# Mutating a minibinder against a bacterial STAS domain-containing protein

Target sequence: MADFDLKVTENDGVILVTTNGYLNNYGGEQVASLCLQKISEGKRKFLLNLANTDMVNSIGVSILIEVIEELQGTSGTIAFCNLAPIVEKTFNIMGISKYAKIYANEEEAMAGLA

Starting binder, 64 residues: PGRRPGETDEEREARRDAPMIADAERFAPRLREVRRRARGRAEVRAWLADMQPVQDEFDRLRAE

Predicted starting complex, target first:
């Protein structure tokens, strides 16, 4: 099994999730579980930093889309940053940009979420 | 994967990336269809779980 883990911090009202490793079904479910827990706690702004994730698969991305939809249903928002070019291309093919903003880096993303 | 004779860095990266692009291109229309017909997000998530064996096979081939 490919390694995956994540770290969670909160900066300026934004839940920052930093992933490490292969964002497949397992990775996607870990992100989803965390985000849904934070949503249940009243958090509504999320940023996923993918600087250390250079590989994704369709199920992992599909799970992220479902989390984005859940968050939009609560009037929250989620954004992504630091995507490797191949990950960004995959996100575009899967349609994620219709649901969430993609920023070049964390600084720009935080400004956009403010 | 390692570099092949005569291959540029750009060509090696494209060869590495191609399976991921193919996976996304194959899967995206199927996801769009199930999301259109599903009654809620739970049904989509159940469908995703059902698709896991198909995705596991693709992941195995990509790792080769």
């Amino acid at each position: 099994m490919a390694d995956f883990d994540l770290k969670v911090t909160e900066n300026d009202g934004v839940i920052l999730v930093t992933t490490n490793g292969y964002l497949n079904n397992y990775g996607g479910e870990q992100v989803a579980s965390l985000c849904l827990q934070k949503i249940s706690e009243g958090k509504r702004k999320f940023l996923l930093n993918l600087a250390n994730t250079d590989m994704v698969n369709s199920i992992g991305v599909s799970i992220l889309i479902e989390v984005i939809e859940e968050l939009q249903g609560t009037s929250g928002t989620i954004a992504f940053c630091n995507l490797a070019p191949i990950v960004e291309k995959t996100f575009n093919i899967m349609g994620i940009s219709k649901y969430a903003k993609i920023y070049a880096n964390e600084e720009e993303a935080m400004a956009g979420l403010a | 994967p390692g570099r092949r004779p005569g291959e540029t860095d750009e060509e090696r990266e494209a060869r590495r990336d191609a399976p991921m692009i193919a996976d996304a291109e194959r899967f995206a229309p199927r996801l769009r269809e199930v999301r259109r017909r599903a009654r809620g997000r739970a049904e989509v998530r159940a469908w995703l779980a059902d698709m896991q064996p198909v995705q596991d096979e693709f992941d195995r081939l990509r790792a080769e």

The site combined a hydrophobic surface, including target Met55, Val56, Ile86, Ile93 and Met94, with a helix carrying Ser58, Ser62 and the acidic Glu66, Glu69 and Glu70. The binder's first helix covered the hydrophobic surface, while its second ran from the glutamates to target Tyr22. All structures and binding effects were computed, not measured.

## 1. Binder Asp23 and Phe27

With serine in place of Asp23 and asparagine in place of Phe27, computed binding went down from the start. In the first helix, Asp23 had hydrogen-bonded to target Ser58, which Ser23 only grazed. Asn27 bonded to Ser58 but lacked phenylalanine's packing against target Ile59. Either loss could have mattered, and the starting design remained the current lead.

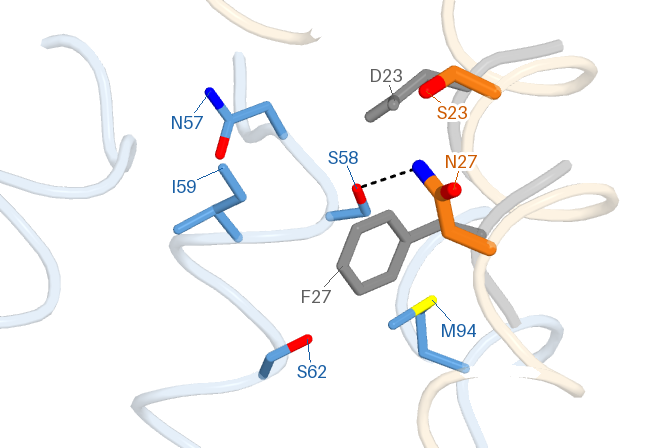
Serine in place of Asp23 and asparagine in place of Phe27 (old side chains gray, new orange), with target Ser58, Ile59 and neighbors in blue. Each close-up shows one of several predicted models, with close polar atoms joined by dashes; the discussion ignores those that don't recur across predictions.

## 2. Binder Val44

Serine in place of Val44 was computed to be unfavorable. This second-helix valine had rested against target Glu66. The mutant could not be placed reliably on the target, so lost packing was only a possible cause.

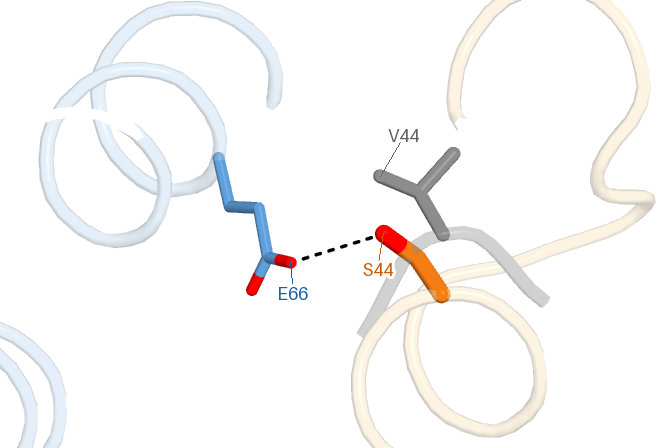
Serine in place of Val44, with target Glu66.

## 3. Binder Leu48

The modelled interface deteriorated with glutamine in place of Leu48. Leucine had packed from the second helix against target Ser62, whereas glutamine hydrogen-bonded to Ser62 and Glu66, and binder Val44 lost its contact. The new bonds perhaps failed to repay the cost of removing water from an amide.

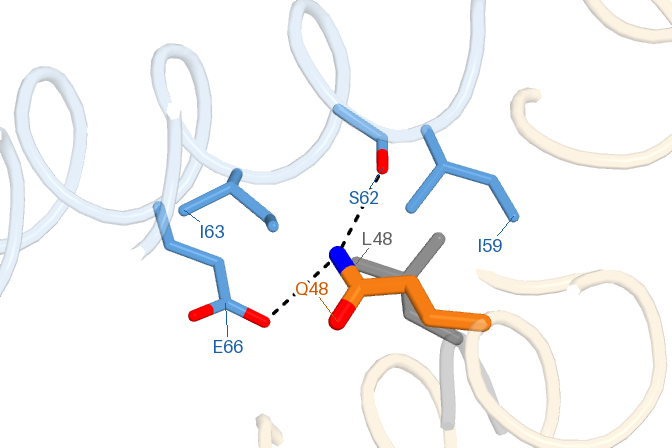
Glutamine in place of Leu48, near target Ser62 and Glu66.

## 4. Binder Met20

The mutant with glycine in place of Met20 was predicted to bind far more weakly. Methionine had reached from the first helix to target Met55, Val56 and Ile86, and without it no dependable arrangement emerged. Glycine probably left this hydrophobic patch uncovered and may have loosened the helix.

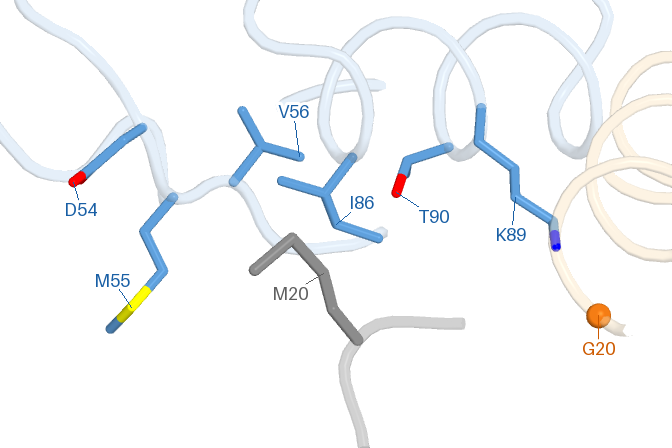
Glycine in place of Met20, overlaid on the earlier design's pose, with target Met55, Val56 and Ile86.

## 5. Binder Ile21 and Arg62

Leucine in place of Ile21, together with isoleucine in place of Arg62, left computed binding about level. Leu21 preserved the packing against target Ile86 and Lys89. Ile62 traded a hydrogen bond to target Tyr22 for packing against Tyr22 and Met55, plausibly an even exchange. Neither mutation was kept.

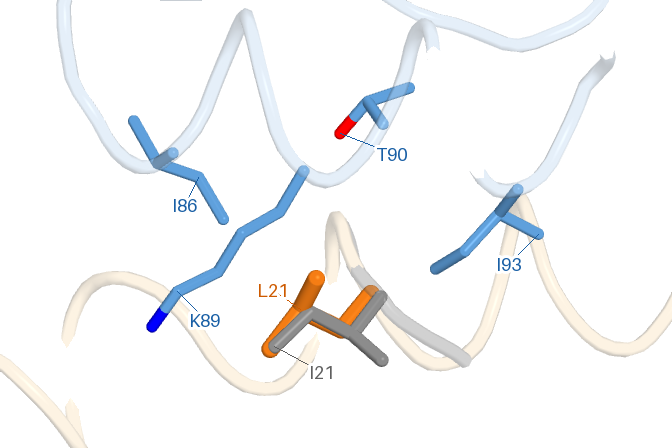
Leucine in place of Ile21, near target Ile86 and Lys89.

## 6. Binder Glu25 and Arg35

Computed binding went down sharply with alanine in place of both Glu25 and Arg35. Along the first helix, Glu25 had touched target Ile93, while Arg35 had formed salt bridges with target Glu66 and Glu69 and a hydrogen bond to Tyr99. The mutant's placement was uncertain. Lost charge pairing was a plausible cause, but the two mutations' effects could not be separated.

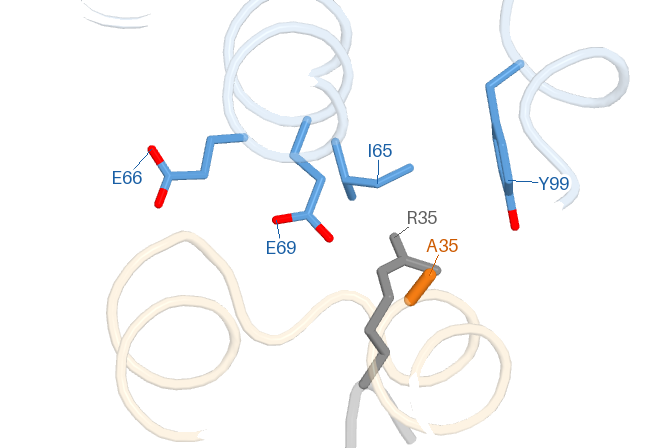
Alanine in place of Arg35, with target Glu66, Glu69 and Tyr99.

## 7. Binder Glu13

Arginine in place of Glu13 was essentially neutral by the score. Neither side chain at this first-helix position held a lasting contact with the target, which may explain the tolerance for reversed charge. A salt bridge appeared between binder Arg45 and target Glu29, but the mutation was not retained.

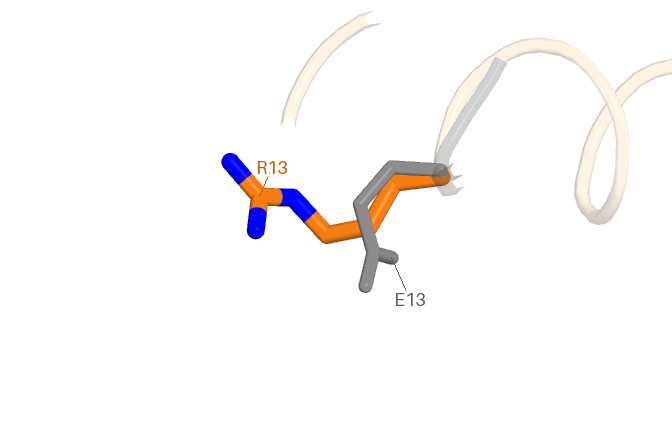
Arginine in place of Glu13, with no target residue close enough to draw.

## 8. Binder Arg62

With methionine in place of Arg62, predicted binding hardly moved. At the end of the second helix, packing against target Met55 replaced the hydrogen bond to target Tyr22, again suggesting that this bond was replaceable. The current lead stood.

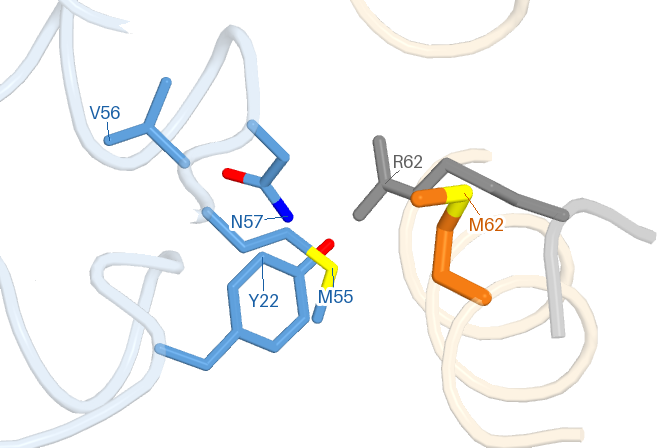
Methionine in place of Arg62, near target Tyr22 and Met55.

## 9. Binder Asp17 and Gln52

Asparagine in place of Asp17 and serine in place of Gln52 made little computed difference and were not kept. Asn17 lay against target Ile86 as aspartate had. In the second helix, Ser52 still touched target Asn25 but lost glutamine's hydrogen bond, which apparently contributed little.

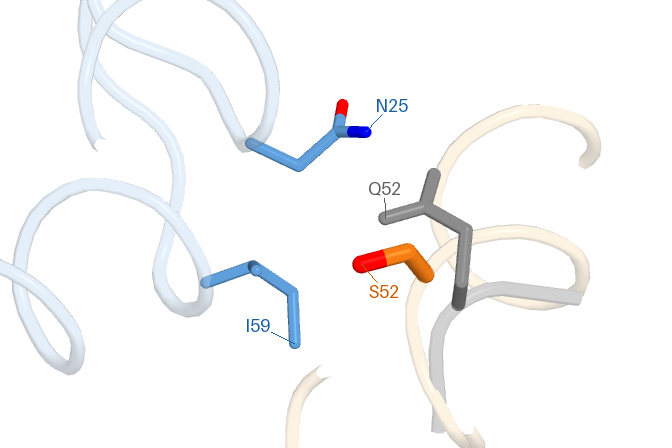
Serine in place of Gln52, with target Asn25 and Ile59.

## 10. Binder Pro19

The modelled interface improved with isoleucine in place of Pro19, and this mutant became the current lead. Neither residue consistently touched the target. Elsewhere, binder Arg16 gained a salt bridge with target Asp54, and binder Pro1 and Arg16 packed against target Met55. Because proline cannot donate a backbone hydrogen bond, replacing it may have steadied the first helix.

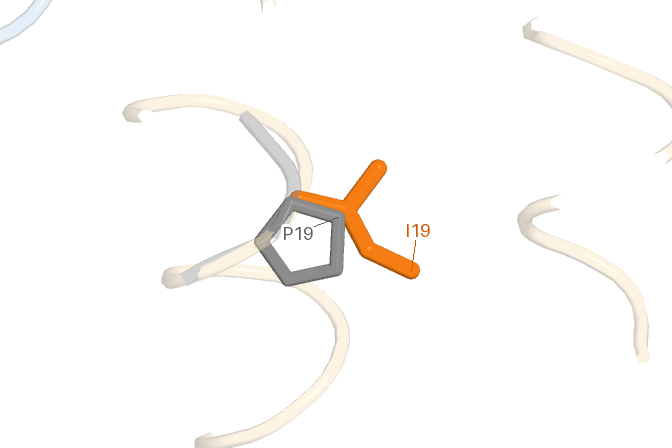
Isoleucine in place of Pro19, with no target residue near enough to show.

## 11. Binder Arg41 and Gln55

The mutant carrying isoleucine in place of Arg41 and leucine in place of Gln55 was inferior by the score. In the current lead's second helix, Arg41 paired with target Glu66 and Glu69; isoleucine instead packed against target Leu36 and Glu66. Leu55 kept glutamine's contact with target Ile59 but lost Asn57. Hydrocarbon side chains may have suited these largely polar surroundings poorly, and both were dropped.

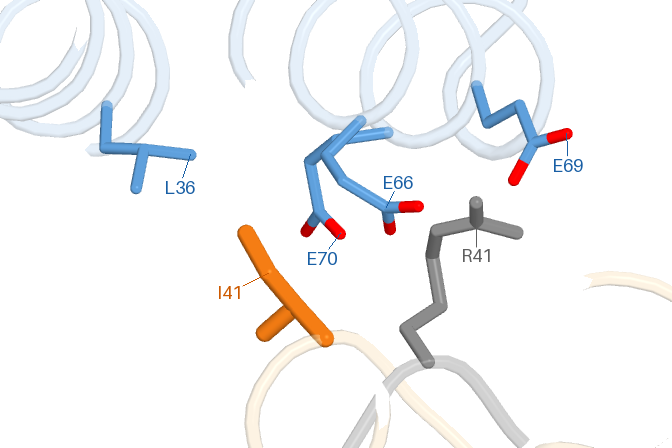
Isoleucine in place of Arg41, with target Leu36, Glu66, Glu69 and Glu70.

## 12. Binder Leu31

Tryptophan in place of Leu31 left computed binding roughly unchanged. This first-helix leucine had touched only target Ser62, while the larger ring also reached Ile65 and Met94. Losses elsewhere, including binder Arg35's packing against target Glu69, may have offset the gain. Leucine stayed.

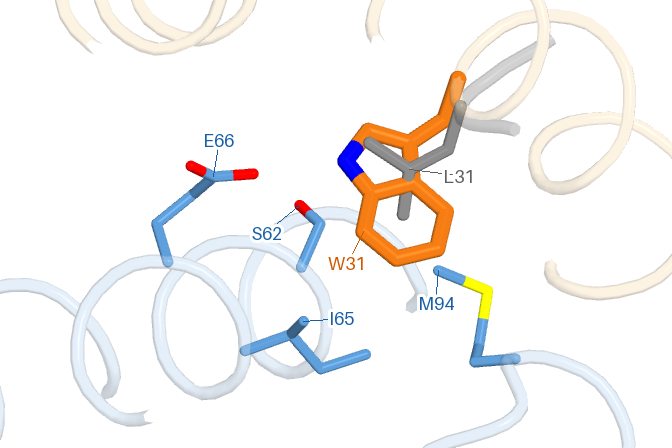
Tryptophan in place of Leu31, with target Ser62, Ile65, Glu66 and Met94.

## 13. Binder Arg35

With tryptophan in place of Arg35, the binder was predicted to bind more weakly. The ring lay against target Ile65, Ile68, Ile96 and Tyr99, but the salt bridges to Glu66 and Glu69 and the hydrogen bond to Tyr99 disappeared. Those polar interactions seemed to be worth more than the added packing, and arginine was retained.

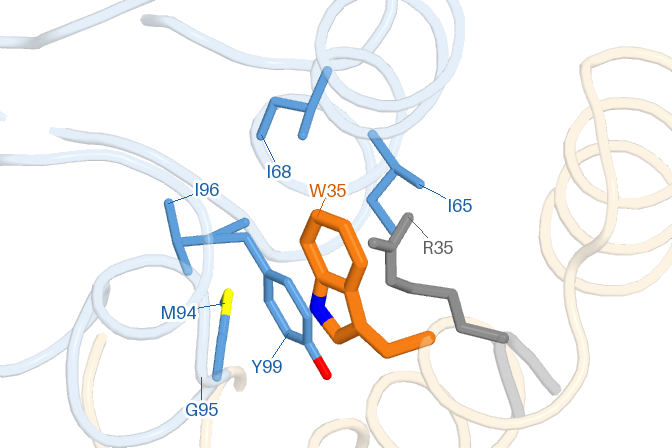
Tryptophan in place of Arg35, with the old binder overlaid on the new pose, near target Ile65, Ile68, Ile96 and Tyr99.

## 14. Binder Arg26 and Arg41

Computed binding went up greatly with phenylalanine in place of Arg26 and lysine in place of Arg41, and both joined Ile19 in the current lead. Position 26, in the first helix, had no persistent target contact before or after. Lys41 paired with target Glu70 rather than Glu66 and Glu69.

Binder Arg45 now bridged to target Glu66, binder Phe27 reached target Met94, and binder Gln55 hydrogen-bonded to the backbone of target Ser58, although binder Pro1 and Arg16 left target Met55. The helices may have settled into a better fit, but neither mutation could be credited alone.

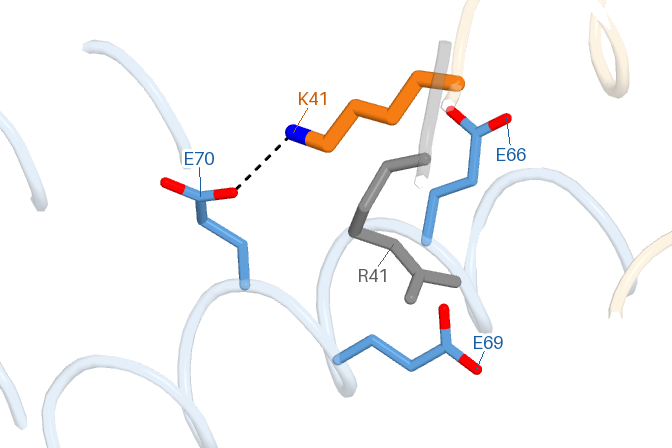
Lysine in place of Arg41, with target Glu66, Glu69 and Glu70.

## 15. Binder Ala24 and Leu48

Glutamate in place of both Ala24 and Leu48 was computed to be highly unfavorable. Ala24, in the first helix, had fitted against target Ile93 and Met94; glutamate touched Thr90 and Ile93 instead. Glu48 exchanged leucine's packing against target Ser62 for a hydrogen bond and touched Ile59, but lay close to the negative Glu66. Charge on a hydrophobic surface and repulsion could both have contributed. Neither mutation was kept.

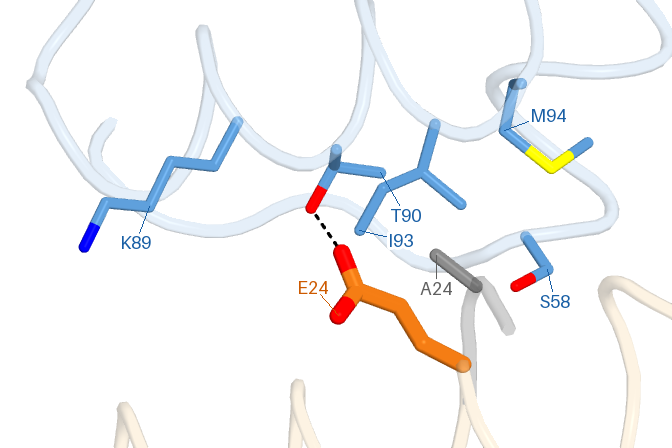
Glutamate in place of Ala24, near target Thr90, Ile93 and Met94.

## 16. Binder Leu31

When tryptophan in place of Leu31 was tried on the new current lead, the modelled interface deteriorated. The ring again extended beyond target Ser62 to Ile65 and Met94, but now binder Ala24 and Phe27 lost contact with Met94. A previously neutral mutation thus appeared to compete with existing packing, and it was discarded.

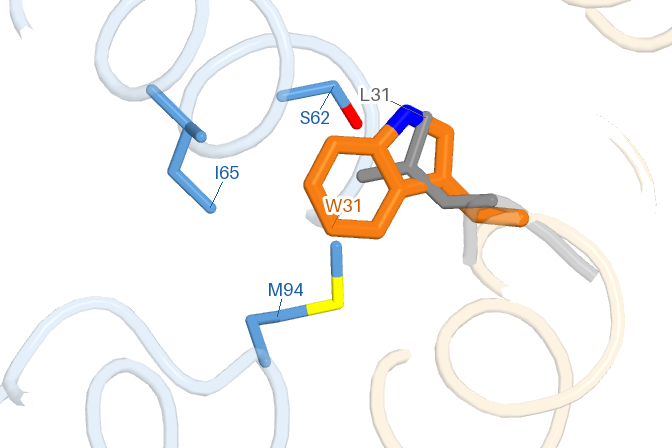
Tryptophan in place of Leu31, with target Ser62, Ile65 and Met94.

## The final design and what the target favored

The best design was mutant 14, with isoleucine in place of Pro19, phenylalanine in place of Arg26 and lysine in place of Arg41. It was predicted to bind far more tightly than the start.

Final sequence: PGRRPGETDEEREARRDAIMIADAEFFAPRLREVRRRARGKAEVRAWLADMQPVQDEFDRLRAE

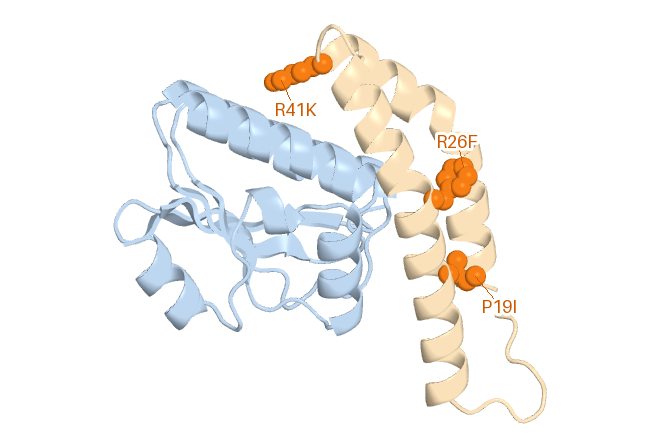
The final complex, with the target pale blue, the binder pale orange and side chains that differ from the start as orange spheres.

The predictions favored nonpolar cover for the hydrophobic surface: a long side chain at binder position 20 against target Met55, Val56 and Ile86, small alanines at 24 and 28 against target Ile93 and Met94, and an aromatic ring at 27. Leucine suited binder positions 31 and 48, beside target Ser62.

They also favored positive charge opposite the target's glutamates, supplied by binder Arg35, Lys41 and Arg45. Binder Asp23, Gln55 and Asp59 provided hydrogen bonds around target Ser58, Asn57 and Tyr22, although many of these roles were never tested singly. Away from direct contact, isoleucine was preferred to proline at binder position 19, while positions 13 and 62 tolerated the changes tried.

The binder choices to avoid, by these predictions, were glycine at 20, serine at 44, glutamine at 48, glutamates at 24 and 48 together, and tryptophan at 35 or, in the final background, at 31. Added contacts did not raise computed binding by themselves; what they displaced seemed to matter too.